Student: The target is the DUF397 domain-containing protein from Actinoplanes missouriensis.

Target sequence: MPGSVAYRGLEPSWRYAHMINPTERLHWRRSRDCTGGTCVEVATVGDEVLIRDSKNLDIAPLAFTRAEWEAFVAGVKAGDFGLE

Starting binder: SNIIHIILRYMIKIAAAEKKPDIIAAAREALGEFSPSQRSDAIQAISAFRWFLRLQRERLAAAGPDAEELIEELEEAEEELEEEQEELEEAS

The predicted pose of the binder on its target:
Amino acid sequence: MPGSVAYRGLEPSWRYAHMINPTERLHWRRSRDCTGGTCVEVATVGDEVLIRDSKNLDIAPLAFTRAEWEAFVAGVKAGDFGLE
Amino acid sequence: SNIIHIILRYMIKIAAAEKKPDIIAAAREALGEFSPSQRSDAIQAISAFRWFLRLQRERLAAAGPDAEELIEELEEAEEELEEEQEELEEAS
């Protein structure tokens, strides 16, 4: 798939969404702890994890690869992003 | 509170600003959504975003010469946001 590598290799994943055609057919899940208001919604497709704001559906979703997503979650749990 | 969601919301707002002039301006604008009482959350959000930029830069390094300008943009953003984070950490 020559075109798909070029899209992802040349754009940061947060700008990926203008290259995604099928996101509106995805199954979006809300955070378990979200109650009313704006919520983060998550969908998976292939090797990608897509993240969006439930109140701003006209905005393209943020994309992680699955490996990036797993590293992010692990880093948060390990406290890697807190104060030094 | 769920720090993962806080960090993700910060990153989503930056992505929503992708038509803005640069990553640094978008990240600074999104950082303004944190109140002074959320300074620890803001520090964690900007720290995670810097980590994410580094991963994007490393991924792009394998793409060949067509990604050089984007790699330079990411390097500059990482440096500027490091300074922003240090200022947050020093504020009281």

Tutor: All structures and changes in binding here are predictions, not measurements.

Student: Would S40R disrupt binding to the target?

Tutor: Yes, severely, by prediction. The binder's Ser40, in helix 3, has no lasting target contact, yet with arginine the binder finds no reliable placement. Lost contacts cannot explain that; perhaps the long, charged chain doesn't fit.

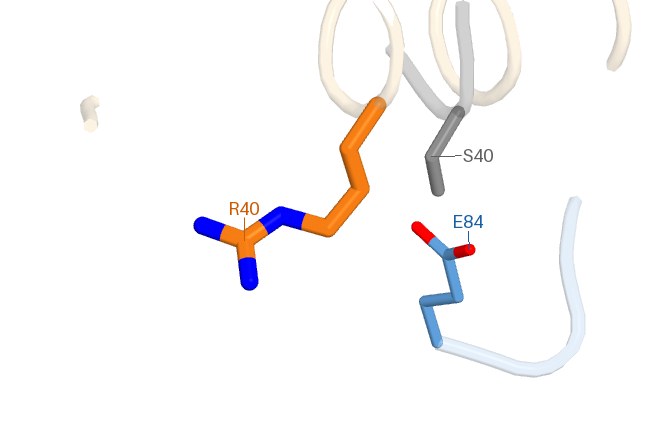
S40R near target Glu84, with the old side chain gray, the new one orange and target residues blue. In every panel, a dashed line is a polar contact in that particular model; the discussion ignores those that don't recur across predictions.

Student: Would swapping the running best for the L8M, A63L mutant improve our hit?

Tutor: No, a large predicted setback, with no dependable complex. Leu8, in binder helix 1, nestles among the target's Val40, Ile51, Phe64, Trp69 and Phe72, while Ala63, in helix 3, only grazes target Gly9. Flexible methionine may fill that hydrophobic pocket less well, but either mutation could be responsible.

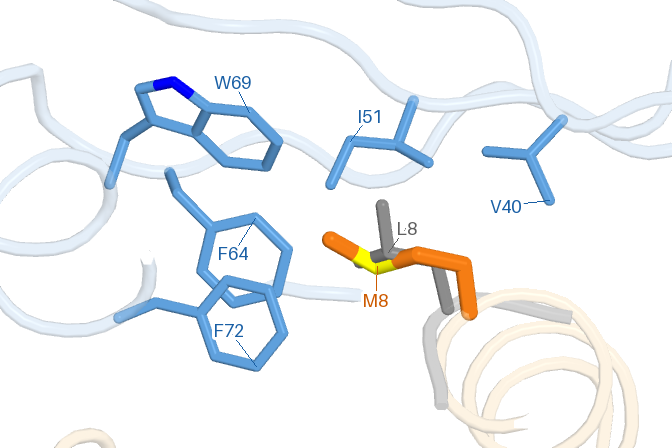
L8M with target Val40, Ile51, Phe64, Trp69 and Phe72.

Student: Suppose Q44Y and A67Y were present. Would the binder become poorer?

Tutor: Yes, much poorer in the model. In helix 3, Gln44 rests against target Phe81 and Gly82, whereas tyrosine meets Gly79. Loop residue 67 loses its faint touch on target Gly9 and Leu10. The binder shifts, parting its Leu8 from target Phe64 and its Met11 from target Leu62. Either bulky ring might be pushing it aside.

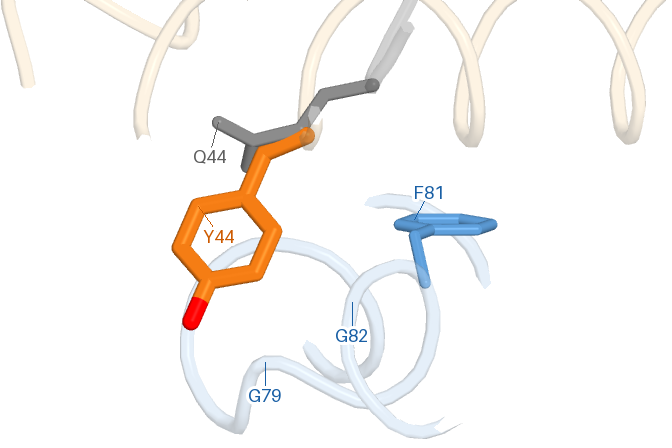
Q44Y with target Gly79, Phe81 and Gly82.

Student: What would you expect from I3A with A63E?

Tutor: Expect weaker binding. Ile3, in helix 1, brushes target Val76 and Ala63 brushes target Gly9; neither replacement keeps its contact. The binder moves and its Ile4 leaves target Phe72, so even peripheral positions may help seat it.

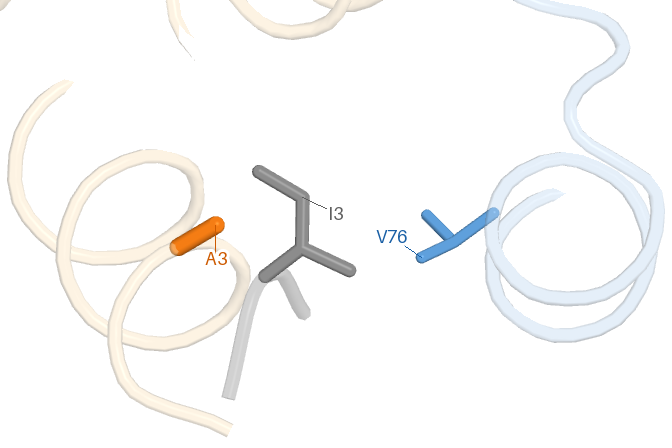
I3A with target Val76.

Student: Is the M11N mutant a weaker or stronger partner?

Tutor: Far weaker, the prediction says. Met11, in helix 1, lies against target Leu62, and with asparagine no trustworthy arrangement emerges. A short polar amide is probably a poor cover for this greasy surface.

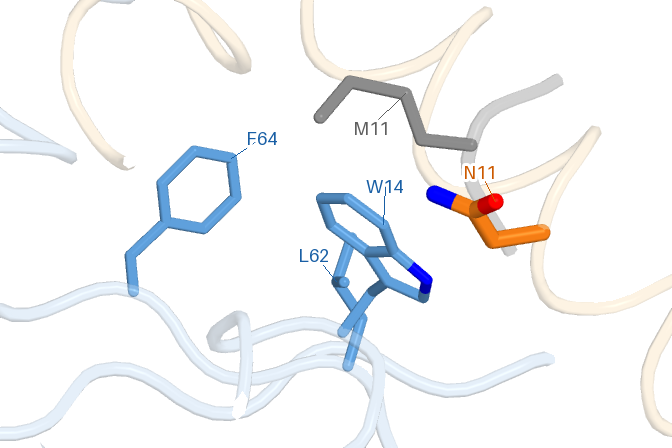
M11N laid onto the earlier design's pose, with target Trp14, Leu62 and Phe64.

Student: Would A48Y disrupt binding?

Tutor: Yes, the model suggests heavy disruption. Ala48, in helix 3, sits against target Phe81. Tyrosine could in principle stack on that ring, but the binder no longer docks convincingly, probably for lack of room.

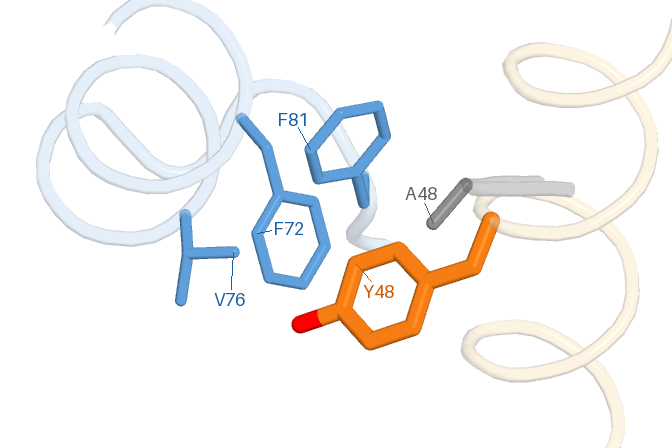
A48Y laid onto the earlier design's pose, with target Phe72, Val76 and Phe81.

Student: Would swapping in A48R improve the running best?

Tutor: No, another large predicted setback, again without a credible complex. Arginine and tyrosine differ in chemistry but both dwarf alanine, suggesting that the space beside target Phe81 needs something small.

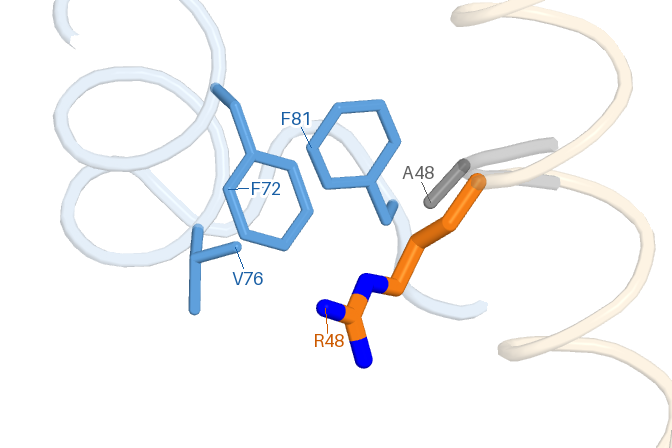
A48R laid onto the earlier design's pose, with target Phe72, Val76 and Phe81.

Student: Suppose W51L were present. Would that make a poorer binder?

Tutor: Yes, a far poorer one, as computed. Trp51, in helix 3, spans target Ala71, Phe72 and Phe81. With leucine the binder's placement becomes uncertain, so hydrophobicity alone seems insufficient; the broad aromatic ring probably matters.

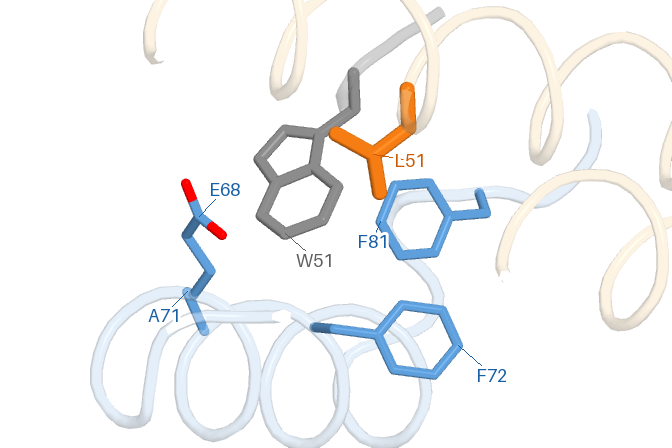
W51L laid onto the earlier design's pose, with target Glu68, Ala71, Phe72 and Phe81.

Student: What would you expect if R9F were applied?

Tutor: Expect much weaker binding, with no settled fit. Arg9, in helix 1, hydrogen-bonds to the backbone of target Thr38. Phenylalanine's side chain cannot do that, and its rigid ring may also sit badly against this loop.

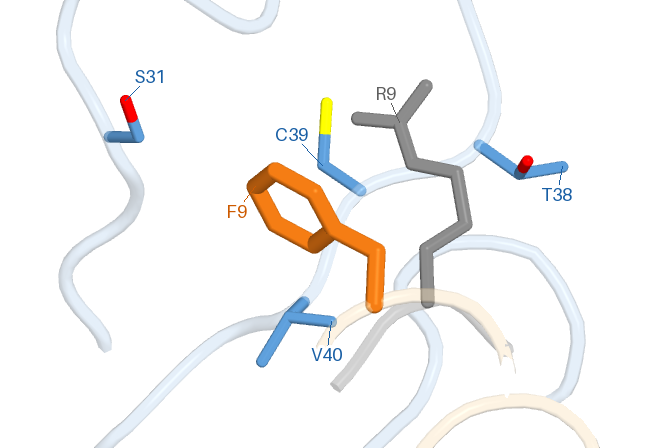
R9F with target Ser31, Thr38, Cys39 and Val40.

Student: Is the I43V, R59S mutant weaker or stronger?

Tutor: Much weaker, it appears, since the model cannot place it reliably. In helix 3, Ile43 contacts target Leu83 and Arg59 hydrogen-bonds to the backbone of target Glu11. Both replacements are smaller and may fall short of their partners, but their effects cannot be separated.

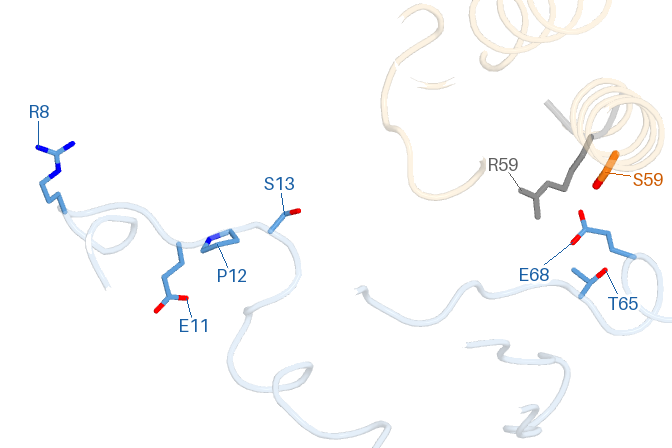
R59S with target Arg8, Glu11, Pro12, Ser13, Thr65 and Glu68.

Student: Would L53Q with A63L disrupt binding?

Tutor: Yes, it is predicted to weaken. Position 53, in helix 3, has no persistent target contact either way, and Leu63 skims target Arg15 where alanine skimmed Gly9. The binder shifts and its Phe52 leaves target Trp14. Since A63L still allows docking here, L8M may have contributed to the earlier collapse, though neither is isolated.

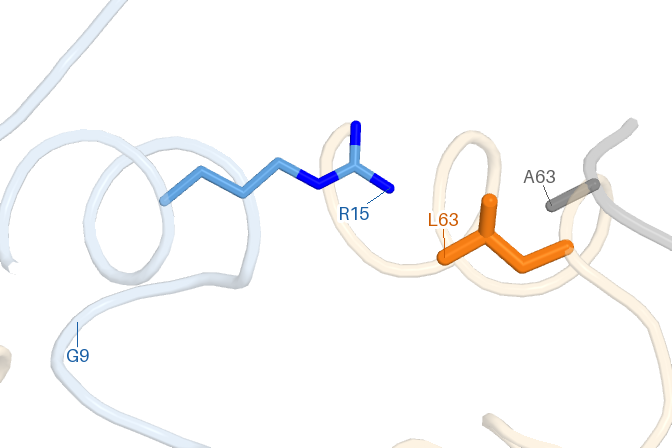
A63L with target Gly9 and Arg15.

Student: Would swapping the running best for the I43S mutant be an improvement?

Tutor: No, a major setback in the prediction, leaving no convincing complex. Small, polar serine presumably cannot replace isoleucine's hydrophobic contact with target Leu83. That fits the I43V result, although R59S accompanied that mutation.

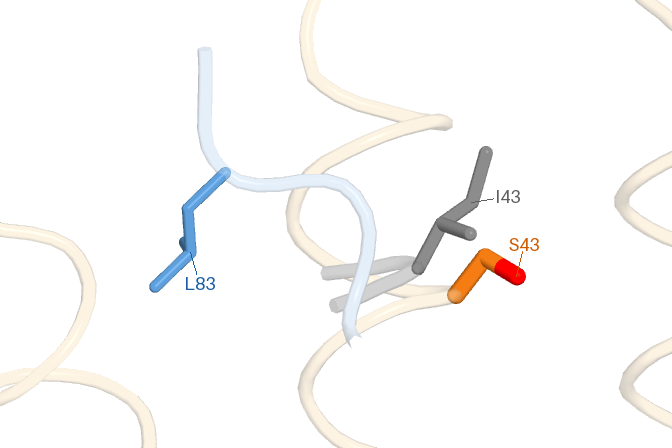
I43S with target Leu83.

Student: Suppose P21D were present. Would the binder become poorer?

Tutor: No, a better one by prediction, and it becomes the running best. Position 21, in helix 2, makes no sustained target contact as proline or aspartate, yet the binder resettles. Its Gln44 gains a hydrogen bond to the target's Val76 backbone, Arg50 meets target Leu83, and Leu55 meets target Phe64. Meanwhile, binder Leu8, Ser47 and Phe52 lose target Phe64, Phe81 and Trp14, respectively. Aspartate often suits the start of a helix, so it may act through the binder's fold, but the contacts don't establish why.

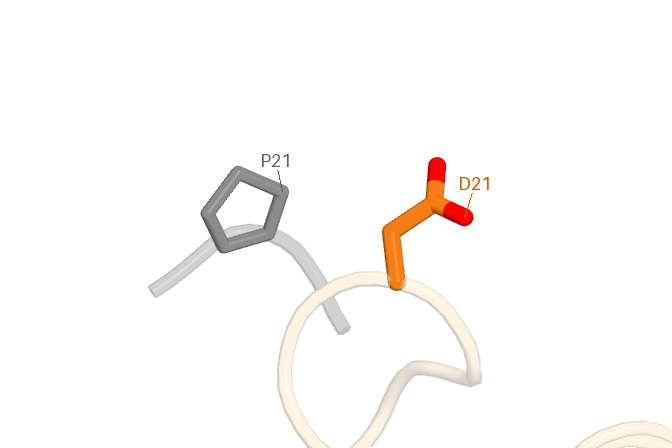
P21D, with the old binder laid onto the new pose and no target residue close enough to draw.

Student: What would you expect from adding I12E and L70T to that design?

Tutor: Expect weaker binding than with P21D alone. Ile12, in helix 1, lies against target Ile51, Arg52, Asp53 and Leu62. Glutamate keeps Leu62 and hydrogen-bonds to the Asp53 backbone, but puts its negative charge near that aspartate's. Binder Ile4 also loses target Phe72. Position 70, in helix 4, stays clear of the target with either residue. Repulsion and lost packing are plausible causes, though L70T may contribute.

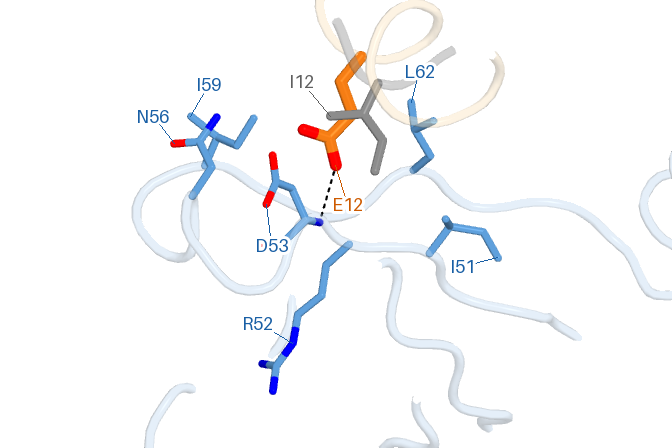
I12E with target Ile51, Arg52, Asp53, Asn56, Ile59 and Leu62.

Student: Is the E18P, L55M mutant a weaker or stronger partner than the running best?

Tutor: Apparently neither, in the model, so it is not carried forward. Loop position 18 has no regular target contact before or after. In helix 3, Met55 rests on target Phe64 and Glu68 just as leucine does, suggesting that either hydrophobic chain serves.

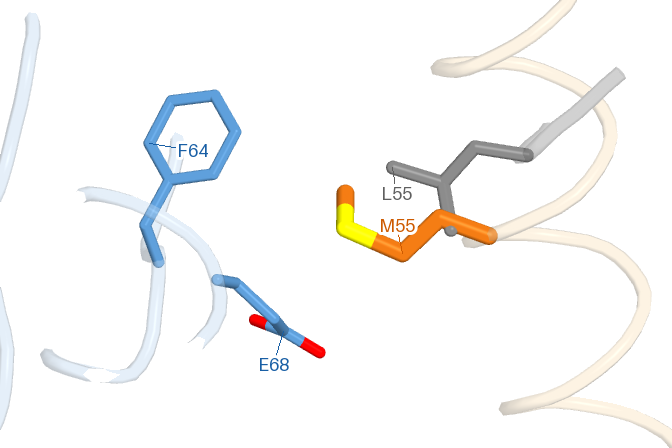
L55M with target Phe64 and Glu68.

Student: Would I3L with H5N disrupt binding?

Tutor: No, it enhances predicted binding, and both helix 1 mutations are kept. Ile3 has no lasting target contact in the running best, while leucine lightly touches target Val76. His5 only grazes target Ser31 and Val40, whereas asparagine hydrogen-bonds to the backbones of target Thr38 and Val40. Binder Ile12 also gains target Ile59. Asparagine's compact amide suits exposed backbone, a plausible source of the gain, but neither mutation is tested alone.

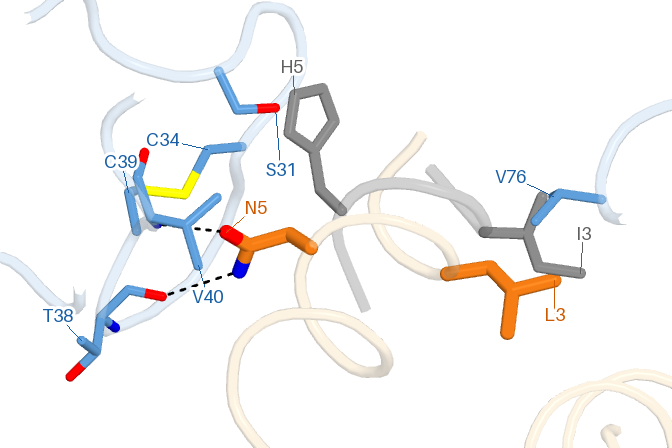
H5N and I3L with target Ser31, Cys34, Thr38, Cys39, Val40 and Val76.

Student: Which design is best overall?

Tutor: The one carrying I3L, H5N and P21D. It is predicted to bind far better than the start, with a confidently modelled interface.

Final binder: SNLINIILRYMIKIAAAEKKDDIIAAAREALGEFSPSQRSDAIQAISAFRWFLRLQRERLAAAGPDAEELIEELEEAEEELEEEQEELEEAS

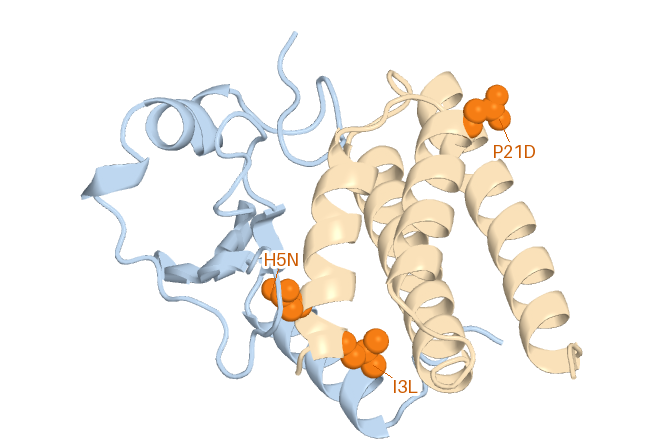
The final complex, with the target pale blue, the binder pale orange and side chains that differ from the start as orange spheres.

Student: So what does this target want from a binder?

Tutor: The predictions favor hydrophobic side chains from helices 1 and 3 covering the target's Ile51, Leu62, Phe64, Phe72 and Phe81. In the binder, that means Ile4, Ile7, Leu8, Met11 and Ile12, a large aromatic at 51 with Phe52 beside it, a small residue at 48, and leucine or methionine at 55.

Around that core, they favor polar groups that reach the target's backbone: the binder's Asn5, Gln44 and Arg59, which also forms a salt bridge with target Glu68. Binder Arg9, Ile43 and Asp21 look worth keeping too, although the last two are not among the final contacts.

The predictions disfavor bulk at 48, arginine at 40, phenylalanine at 9, leucine at 51, and small polar residues at 11 or 43. Less certainly, since that mutation came paired, they argue against negative charge at 12, beside the target's Asp53.